Interviewer: The target is a bacterial DUF4242 domain-containing protein: MPRYLIERTFPDGLNLPMNDIGATALGGIIMRNAEKGVTWVQSFVSPDKSKSFCIYDSPSPEAIRSTAQKNSLPVDKITEVRVLDPYFYR

The starting nanobody, numbered sequentially along its chain, is: QVQLVESGGGLVQPGGSLRLSCVDSRSLSDSIMLNWYRQAPGKERELVAALFPDGDTNYADSVKGRFTISRDNAKNTVYLQMRDLKPEDTAVYYCNLFNMSSLRDGPWGQGTQVTVSS

Modelled complex:
């Protein structure tokens, strides 16, 4: 499965609560992603919370754009990437 | 200003029905997930129902088939229709708006008391 880096900008700042509300929202996102074979791997958020850098496994960048639109999430840029992990060199 | 006002709570007998309302002073956008939570004395707040922007719903197992969440955009109102009420449904019910496009928790209402007692 190809892997992608997705950059997103949140002008008002991302503030996903670490509680049942956040979990419900993420659950809905995960379910809608799965409809297109898109799997969330990990996300990184800038310190000012204005940007996120999300790693997804997906059959295509088009599937990522489609699920982002359905989830109401912004997409700035999608870049296909490969894993480079220090553990691989041990 | 954002202001959520809940109403429709009260005392009802087991098996009865109530419809809770939550009015937002602003227009509800297509990016808002709508939620009802409840908190009984001495217990943690729990999710009762969620309505996603695309119309998908999520209900607590204890209320499935008895409660229905809905929206009326013309009135900027979120509803919770409660049927076949049981004593264990007794709690303060809160509405909440969550912004999906920014993944931000939004405003909370003040709560409305629901008491189910014979």

Designer: All structures and binding effects here come from computation rather than measurement.

Interviewer: What does F98L, in the nanobody's CDR3, do?

Designer: The modelled interface deteriorates. Leucine still lies against the target's Pro17, Ile21 and Ala25, as phenylalanine does, and a few contacts even appear elsewhere. The larger ring may fill this hydrophobic patch better, though the contacts alone don't explain the loss.

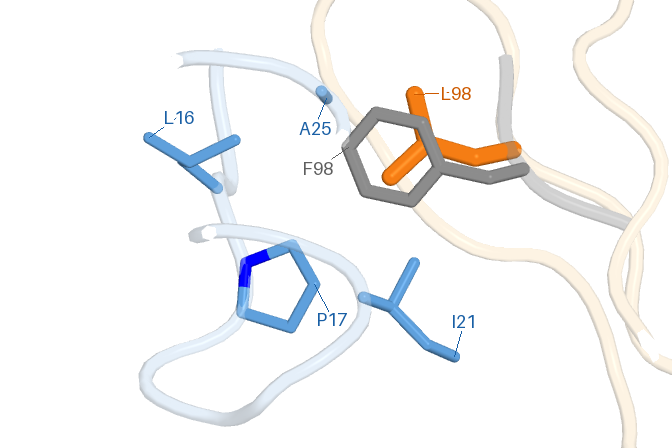
F98L near the target's Leu16, Pro17, Ile21 and Ala25, with the old side chain gray, the new one orange and target residues blue. These views use one predicted model apiece and draw its polar contacts as dashes; some don't hold up in repeat predictions, and the text doesn't count them.

Interviewer: How about D56T in CDR2 with N96H in CDR3?

Designer: That pair brings a predicted gain. Thr56 replaces a salt bridge to the target's Arg32 with a hydrogen bond, while His96 rests against the target's Ile21, which asparagine only grazes. The ring may cover that hydrophobic side chain better, but either change could be responsible. Both enter the parent sequence.

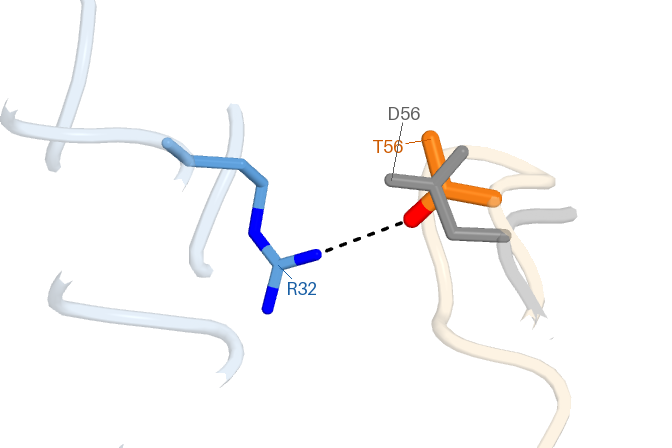
D56T beside the target's Arg32.

Interviewer: And S102W with L103R, both in CDR3?

Designer: The predicted loss is large, and no reliable binding pose emerges. In the parent sequence, Ser102 skims a target loop, while Leu103 nestles among the target's Phe10, Leu14 and Leu73 and makes backbone hydrogen bonds with its Asn15 and Leu16. A charge in that greasy spot, or a bulky tryptophan next door, could disrupt the fit.

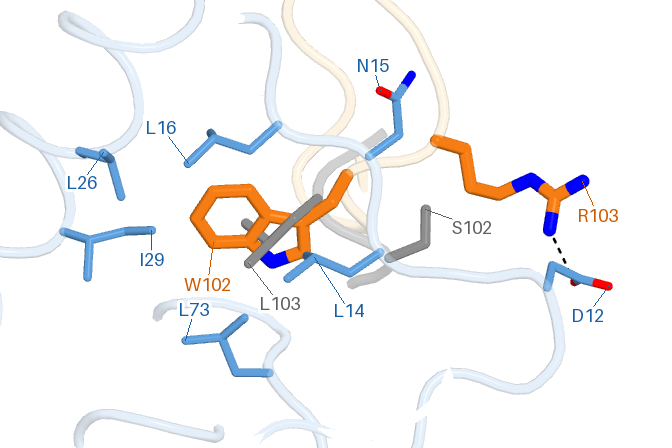
S102W and L103R with the target's Asp12, Leu14, Asn15, Leu16 and Leu73.

Interviewer: What happens with D105E, further along CDR3?

Designer: The modelled interface improves. Aspartate touches the target's Pro17, and glutamate, one methylene longer, also reaches its Ile21. The charge is unchanged, so the extra reach probably helps, even though binder Phe98 loses Pro17 and Leu103 loses its backbone bond to the target's Leu16. Glu105 joins the parent sequence.

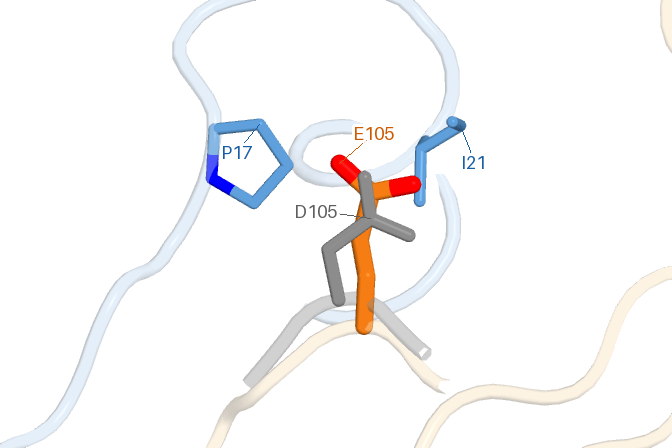
D105E alongside the target's Pro17 and Ile21.

Interviewer: What comes of A50T in CDR2 and M100Y in CDR3?

Designer: A large predicted loss. Position 50 hardly meets the target's Thr24 with either side chain. Tyr100 keeps methionine's contacts with the target's helical Ala25 and Ile29 and adds a hydrogen bond to the Ala25 backbone. However, binder Phe52 loses the target's Arg32, and Glu105 loses its Ile21. Added bulk may shift the fit, though I can't assign that to one change.

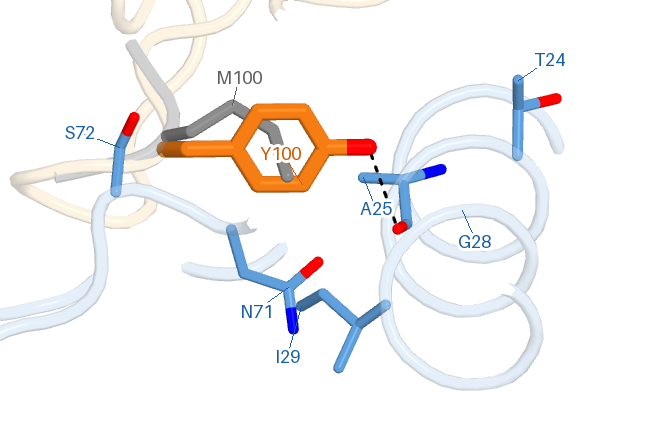
M100Y near the target's Ala25, Ile29, Asn71 and Ser72.

Interviewer: Where do the CDR3 changes S101R and E105A lead?

Designer: To a predicted loss. Arg101, like serine, only brushes the target's Phe10, Ser72 and Pro74. Ala105 is too short to keep glutamate's hold on the target's Pro17 and Ile21. That fits the idea that reach matters at 105, although the arginine may contribute too.

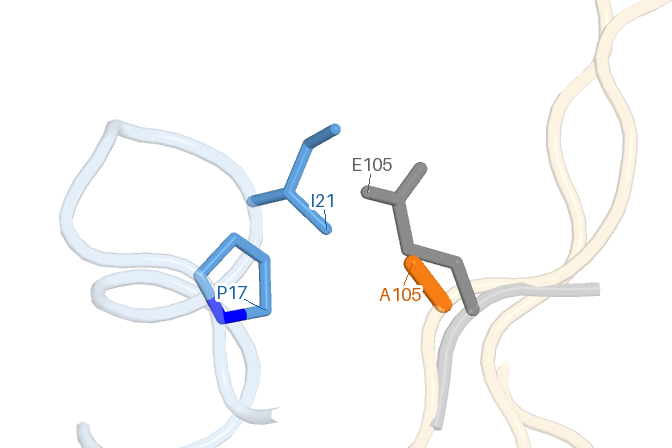
E105A next to the target's Pro17 and Ile21.

Interviewer: What about M100N alone?

Designer: The modelled interface is essentially unchanged. Asparagine gives up methionine's packing on the target's Ala25 and Ile29 and hydrogen-bonds to the backbone of its Asn71. Binder Ser101 also gains a backbone bond with the target's Ser72. Polar bonds seem to compensate for lost hydrophobic contact, and the parent sequence keeps methionine.

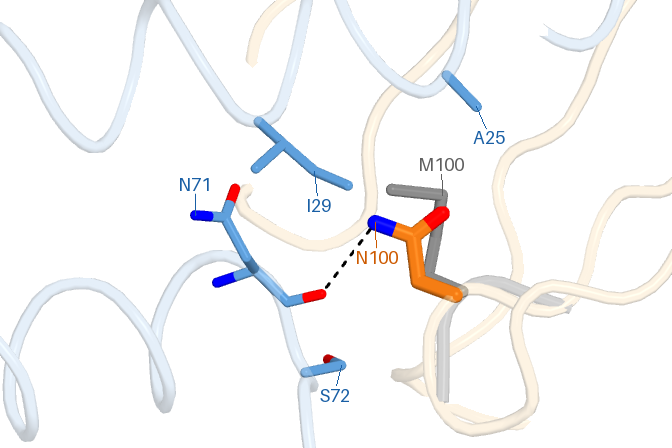
M100N among the target's Ala25, Ile29, Asn71 and Ser72.

Interviewer: And its neighbour, with S101D?

Designer: Here the modelled interface deteriorates sharply. Neither side chain does much with the target's Phe10, Ser72 or Pro74, but nearby contacts rearrange. Binder Leu103 trades the target's Phe10 for Leu14, and its backbone bond moves from Asn15 to Leu16. Binder Phe98 slips from the target's Leu16 to Pro17. Perhaps a carboxylate without a partner is costly here and unsettles CDR3.

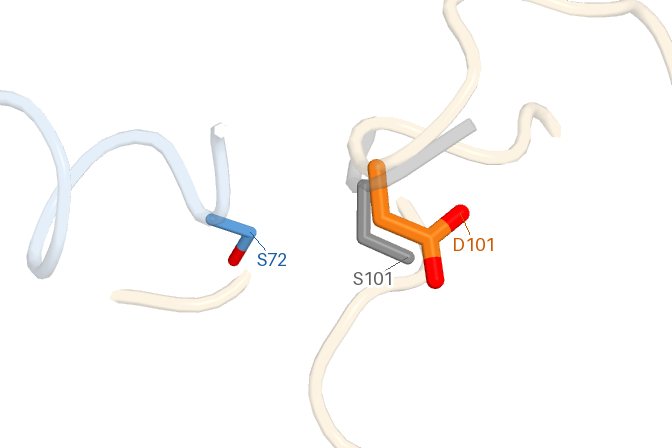
S101D by the target's Ser72.

Interviewer: Suppose S101D comes with S31L in CDR1?

Designer: Again the predicted loss is large. Leu31 stays at the fringe of the target's Ser72, as serine does, and CDR3 rearranges just as it does with S101D alone. The aspartate appears sufficient to explain the result, and leucine offers no evident rescue.

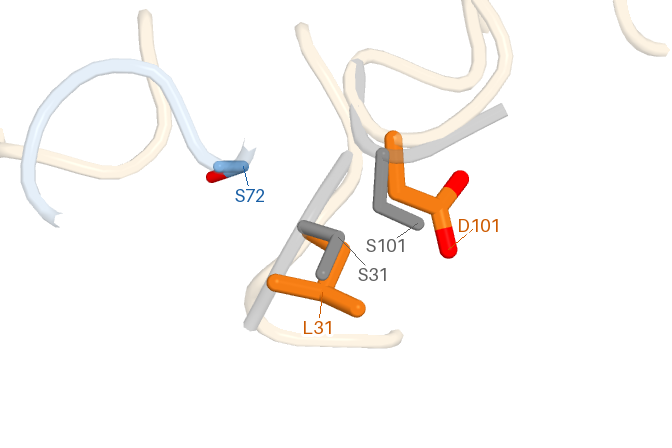
S101D and S31L with the target's Ser72.

Interviewer: How does the mutant with T56Q and L103K fare?

Designer: Its modelled interface deteriorates greatly. Gln56 loses threonine's hydrogen bond to the target's Arg32. Lys103 touches the target's Leu16 and bonds to the backbone of Asn71 and Ser72, but gives up leucine's packing on Phe10 and Leu73 and its backbone bond to Asn15. Those new bonds may be poor payment for leaving a hydrophobic site, though both changes remove something.

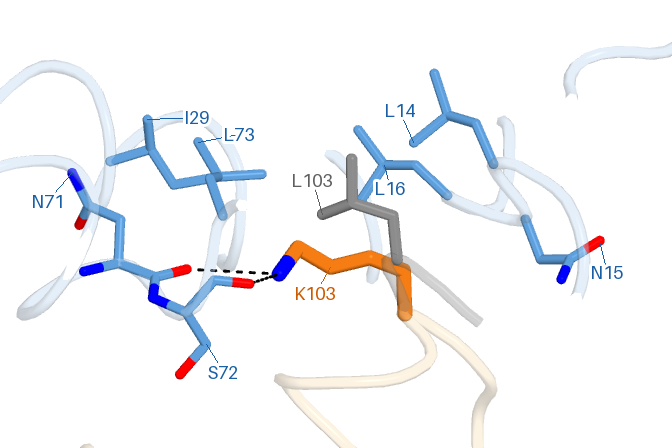
L103K among the target's Leu14, Asn15, Leu16, Asn71, Ser72 and Leu73.

Interviewer: What is the result of F98I with E105F?

Designer: A heavy predicted loss, with no dependable pose. In the parent sequence, Phe98 covers the target's Leu16, Ile21 and Ala25, and Glu105 lies along its Pro17 and Ile21. A branched side chain and a rigid ring may not fit in their places, but without a trustworthy structure that remains a guess.

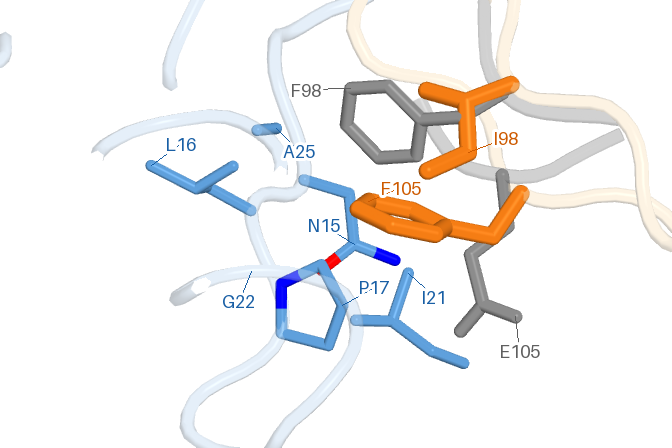
E105F and F98I, laid onto the parent sequence's pose, near the target's Leu16, Pro17, Ile21 and Ala25.

Interviewer: And I32Y in CDR1 together with M100N?

Designer: This time the modelled interface improves. Asn100 again swaps packing on the target's Ala25 and Ile29 for a bond to its Asn71 backbone, and binder Ser101 bonds with the target's Ser72. Since M100N alone is neutral, Tyr32 seems to tip the balance, yet neither it nor isoleucine touches the target consistently. It might support the binder's loops, but the contacts don't say. Both changes go into the parent sequence.

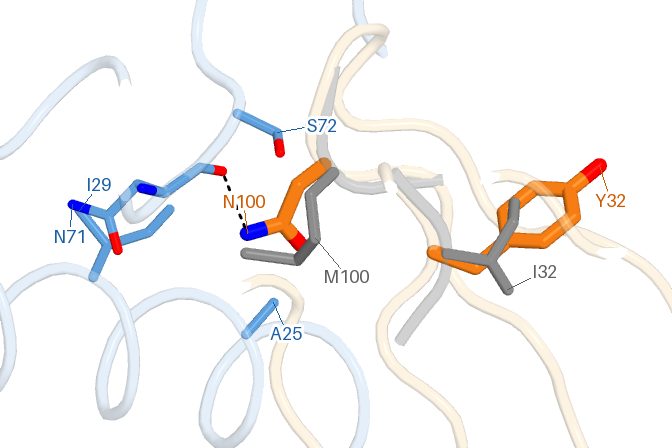
M100N and I32Y, with the target's Ala25, Ile29, Asn71 and Ser72.

Interviewer: What if H96N and N100M restore those two starting residues?

Designer: The result is a large predicted loss. Asn96 falls away from the target's Ile21. Met100 regains the target's Ala25 and Ile29, but the bonds from binder positions 100 and 101 to its Asn71 and Ser72 vanish, and binder Leu103 loses the target's Phe10. This supports keeping His96 and Asn100 together without showing which matters more.

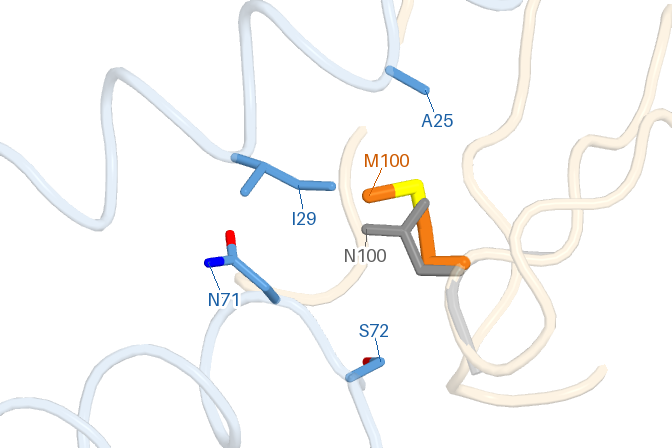
N100M amid the target's Ala25, Ile29, Asn71 and Ser72.

Interviewer: How about F98L paired with E105L?

Designer: The modelled interface deteriorates severely, and the binder's placement is uncertain. The changes remove the ring that sits on the target's Leu16 and Ala25 and the glutamate that spans its Pro17 and Ile21. F98L already gives a predicted loss alone in the starting sequence, so Leu105's share is unclear. Being hydrophobic is apparently not enough for this patch.

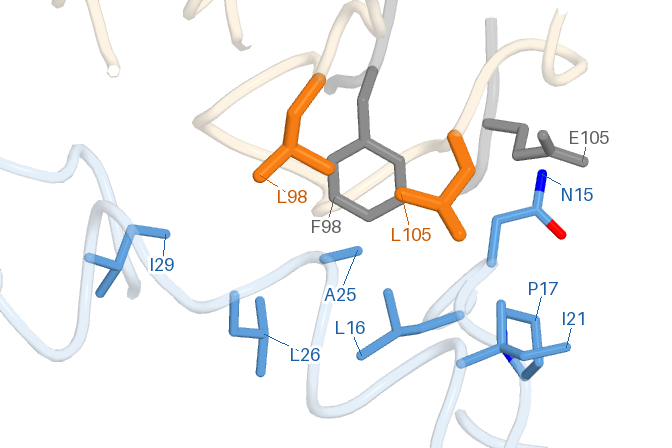
E105L and F98L near the target's Leu16, Pro17, Ile21 and Ala25.

Interviewer: What do D30E and S31D do in CDR1?

Designer: They produce a predicted loss. Glu30 stays as marginal to the target's Ser72 as aspartate is, while Asp31 presses against that serine and hydrogen-bonds to it, which Ser31 does not. The contacts don't account for the outcome, though drawing a charge partly out of water may cost more than the bond returns.

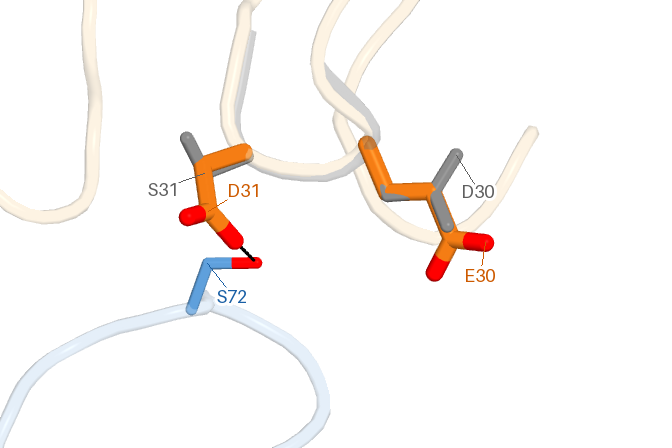
S31D and D30E beside the target's Ser72.

Interviewer: And T56D combined with S101R?

Designer: The modelled interface deteriorates. Asp56 recovers the salt bridge to the target's Arg32, but also sits close to its Glu35, as binder Asp54 already does. Arg101 keeps serine's backbone bond to the target's Ser72 and adds nothing. Crowded negative charges could offset the bridge, although the arginine may also be at fault.

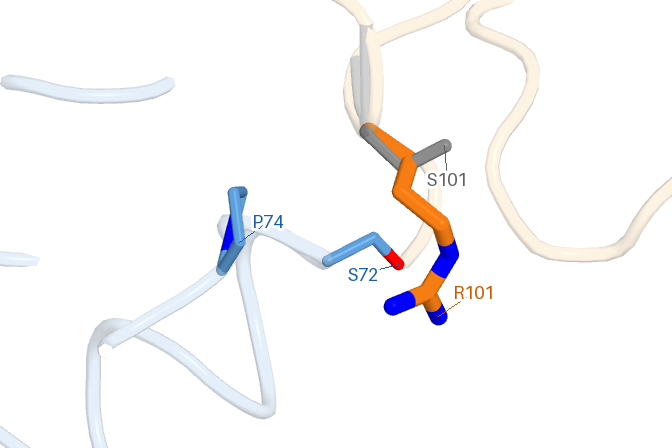
S101R near the target's Ser72 and Pro74.

Interviewer: What about D54W in CDR2 with E105Y?

Designer: The predicted loss is large, and no credible pose is found. Tryptophan removes Asp54's salt bridge to the target's Arg32 and replaces a small acid beside its Lys70 with a bulky ring. Tyrosine displaces the glutamate from the target's Pro17 and Ile21. Either change could be too much for its site.

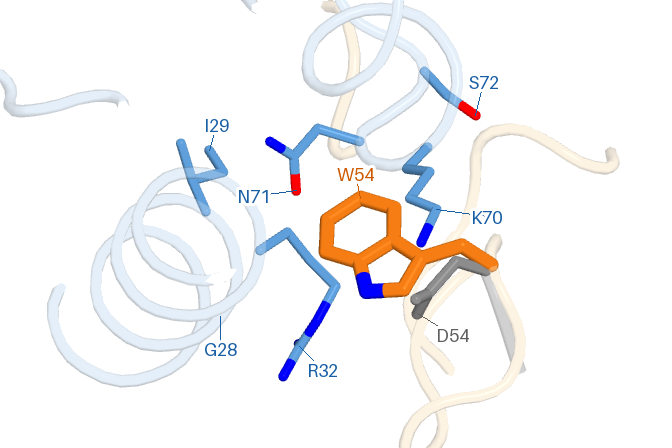
D54W, laid onto the parent sequence's pose, near the target's Gly28, Ile29, Arg32 and Lys70.

Interviewer: Which design comes out best overall?

Designer: The one carrying I32Y, D56T, N96H, M100N and D105E. Its modelled interface is confidently placed and improves greatly on the start.

Its sequence is: QVQLVESGGGLVQPGGSLRLSCVDSRSLSDSYMLNWYRQAPGKERELVAALFPDGTTNYADSVKGRFTISRDNAKNTVYLQMRDLKPEDTAVYYCHLFNNSSLREGPWGQGTQVTVSS

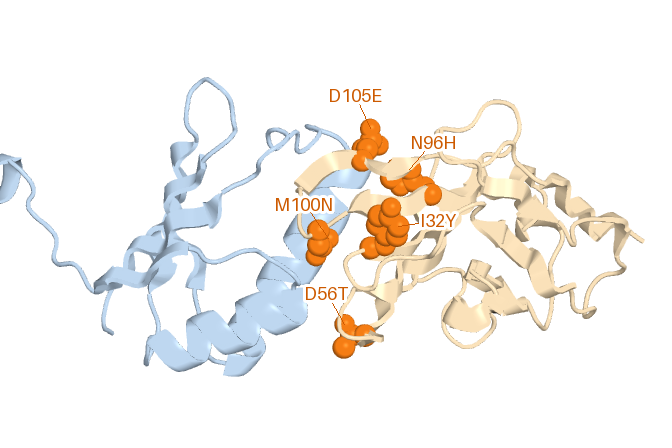
The final complex, with the target pale blue, the binder pale orange and the side chains that differ from the start as orange spheres.

Interviewer: So what does this target want from a binder?

Designer: The predictions favor close-fitting cover for its hydrophobic helix face and adjoining loops, mostly from CDR3. That means an aromatic Phe98 on the target's Leu16 and Ala25, His96 and framework Trp108 on its Ile21, and a long, flexible Glu105 across its Pro17 and Ile21. Binder Leu103 supplies a nonpolar side chain for the target's Phe10, Leu14 and Leu73.

Around that core they favor hydrogen bonds to the target's backbone: binder Asn100 to Asn71, Ser101 to Ser72, Leu103 to Asn15, and Arg104 to Asp12 and Gly13. Binder Tyr32 accompanies Asn100, for reasons the contacts leave open. At the target's Arg32, the preferred pairing is an acidic Asp54 with a neutral, polar Thr56.

The clearest things to avoid are aspartate at binder position 101 and leucine at 98. Positive charge at 101 or 103, alanine or bulky hydrophobic residues at 105, and additional acid at 31 or 56 also accompany predicted losses, though always alongside another change. Throughout, an added hydrogen bond or salt bridge does not by itself promise a predicted gain.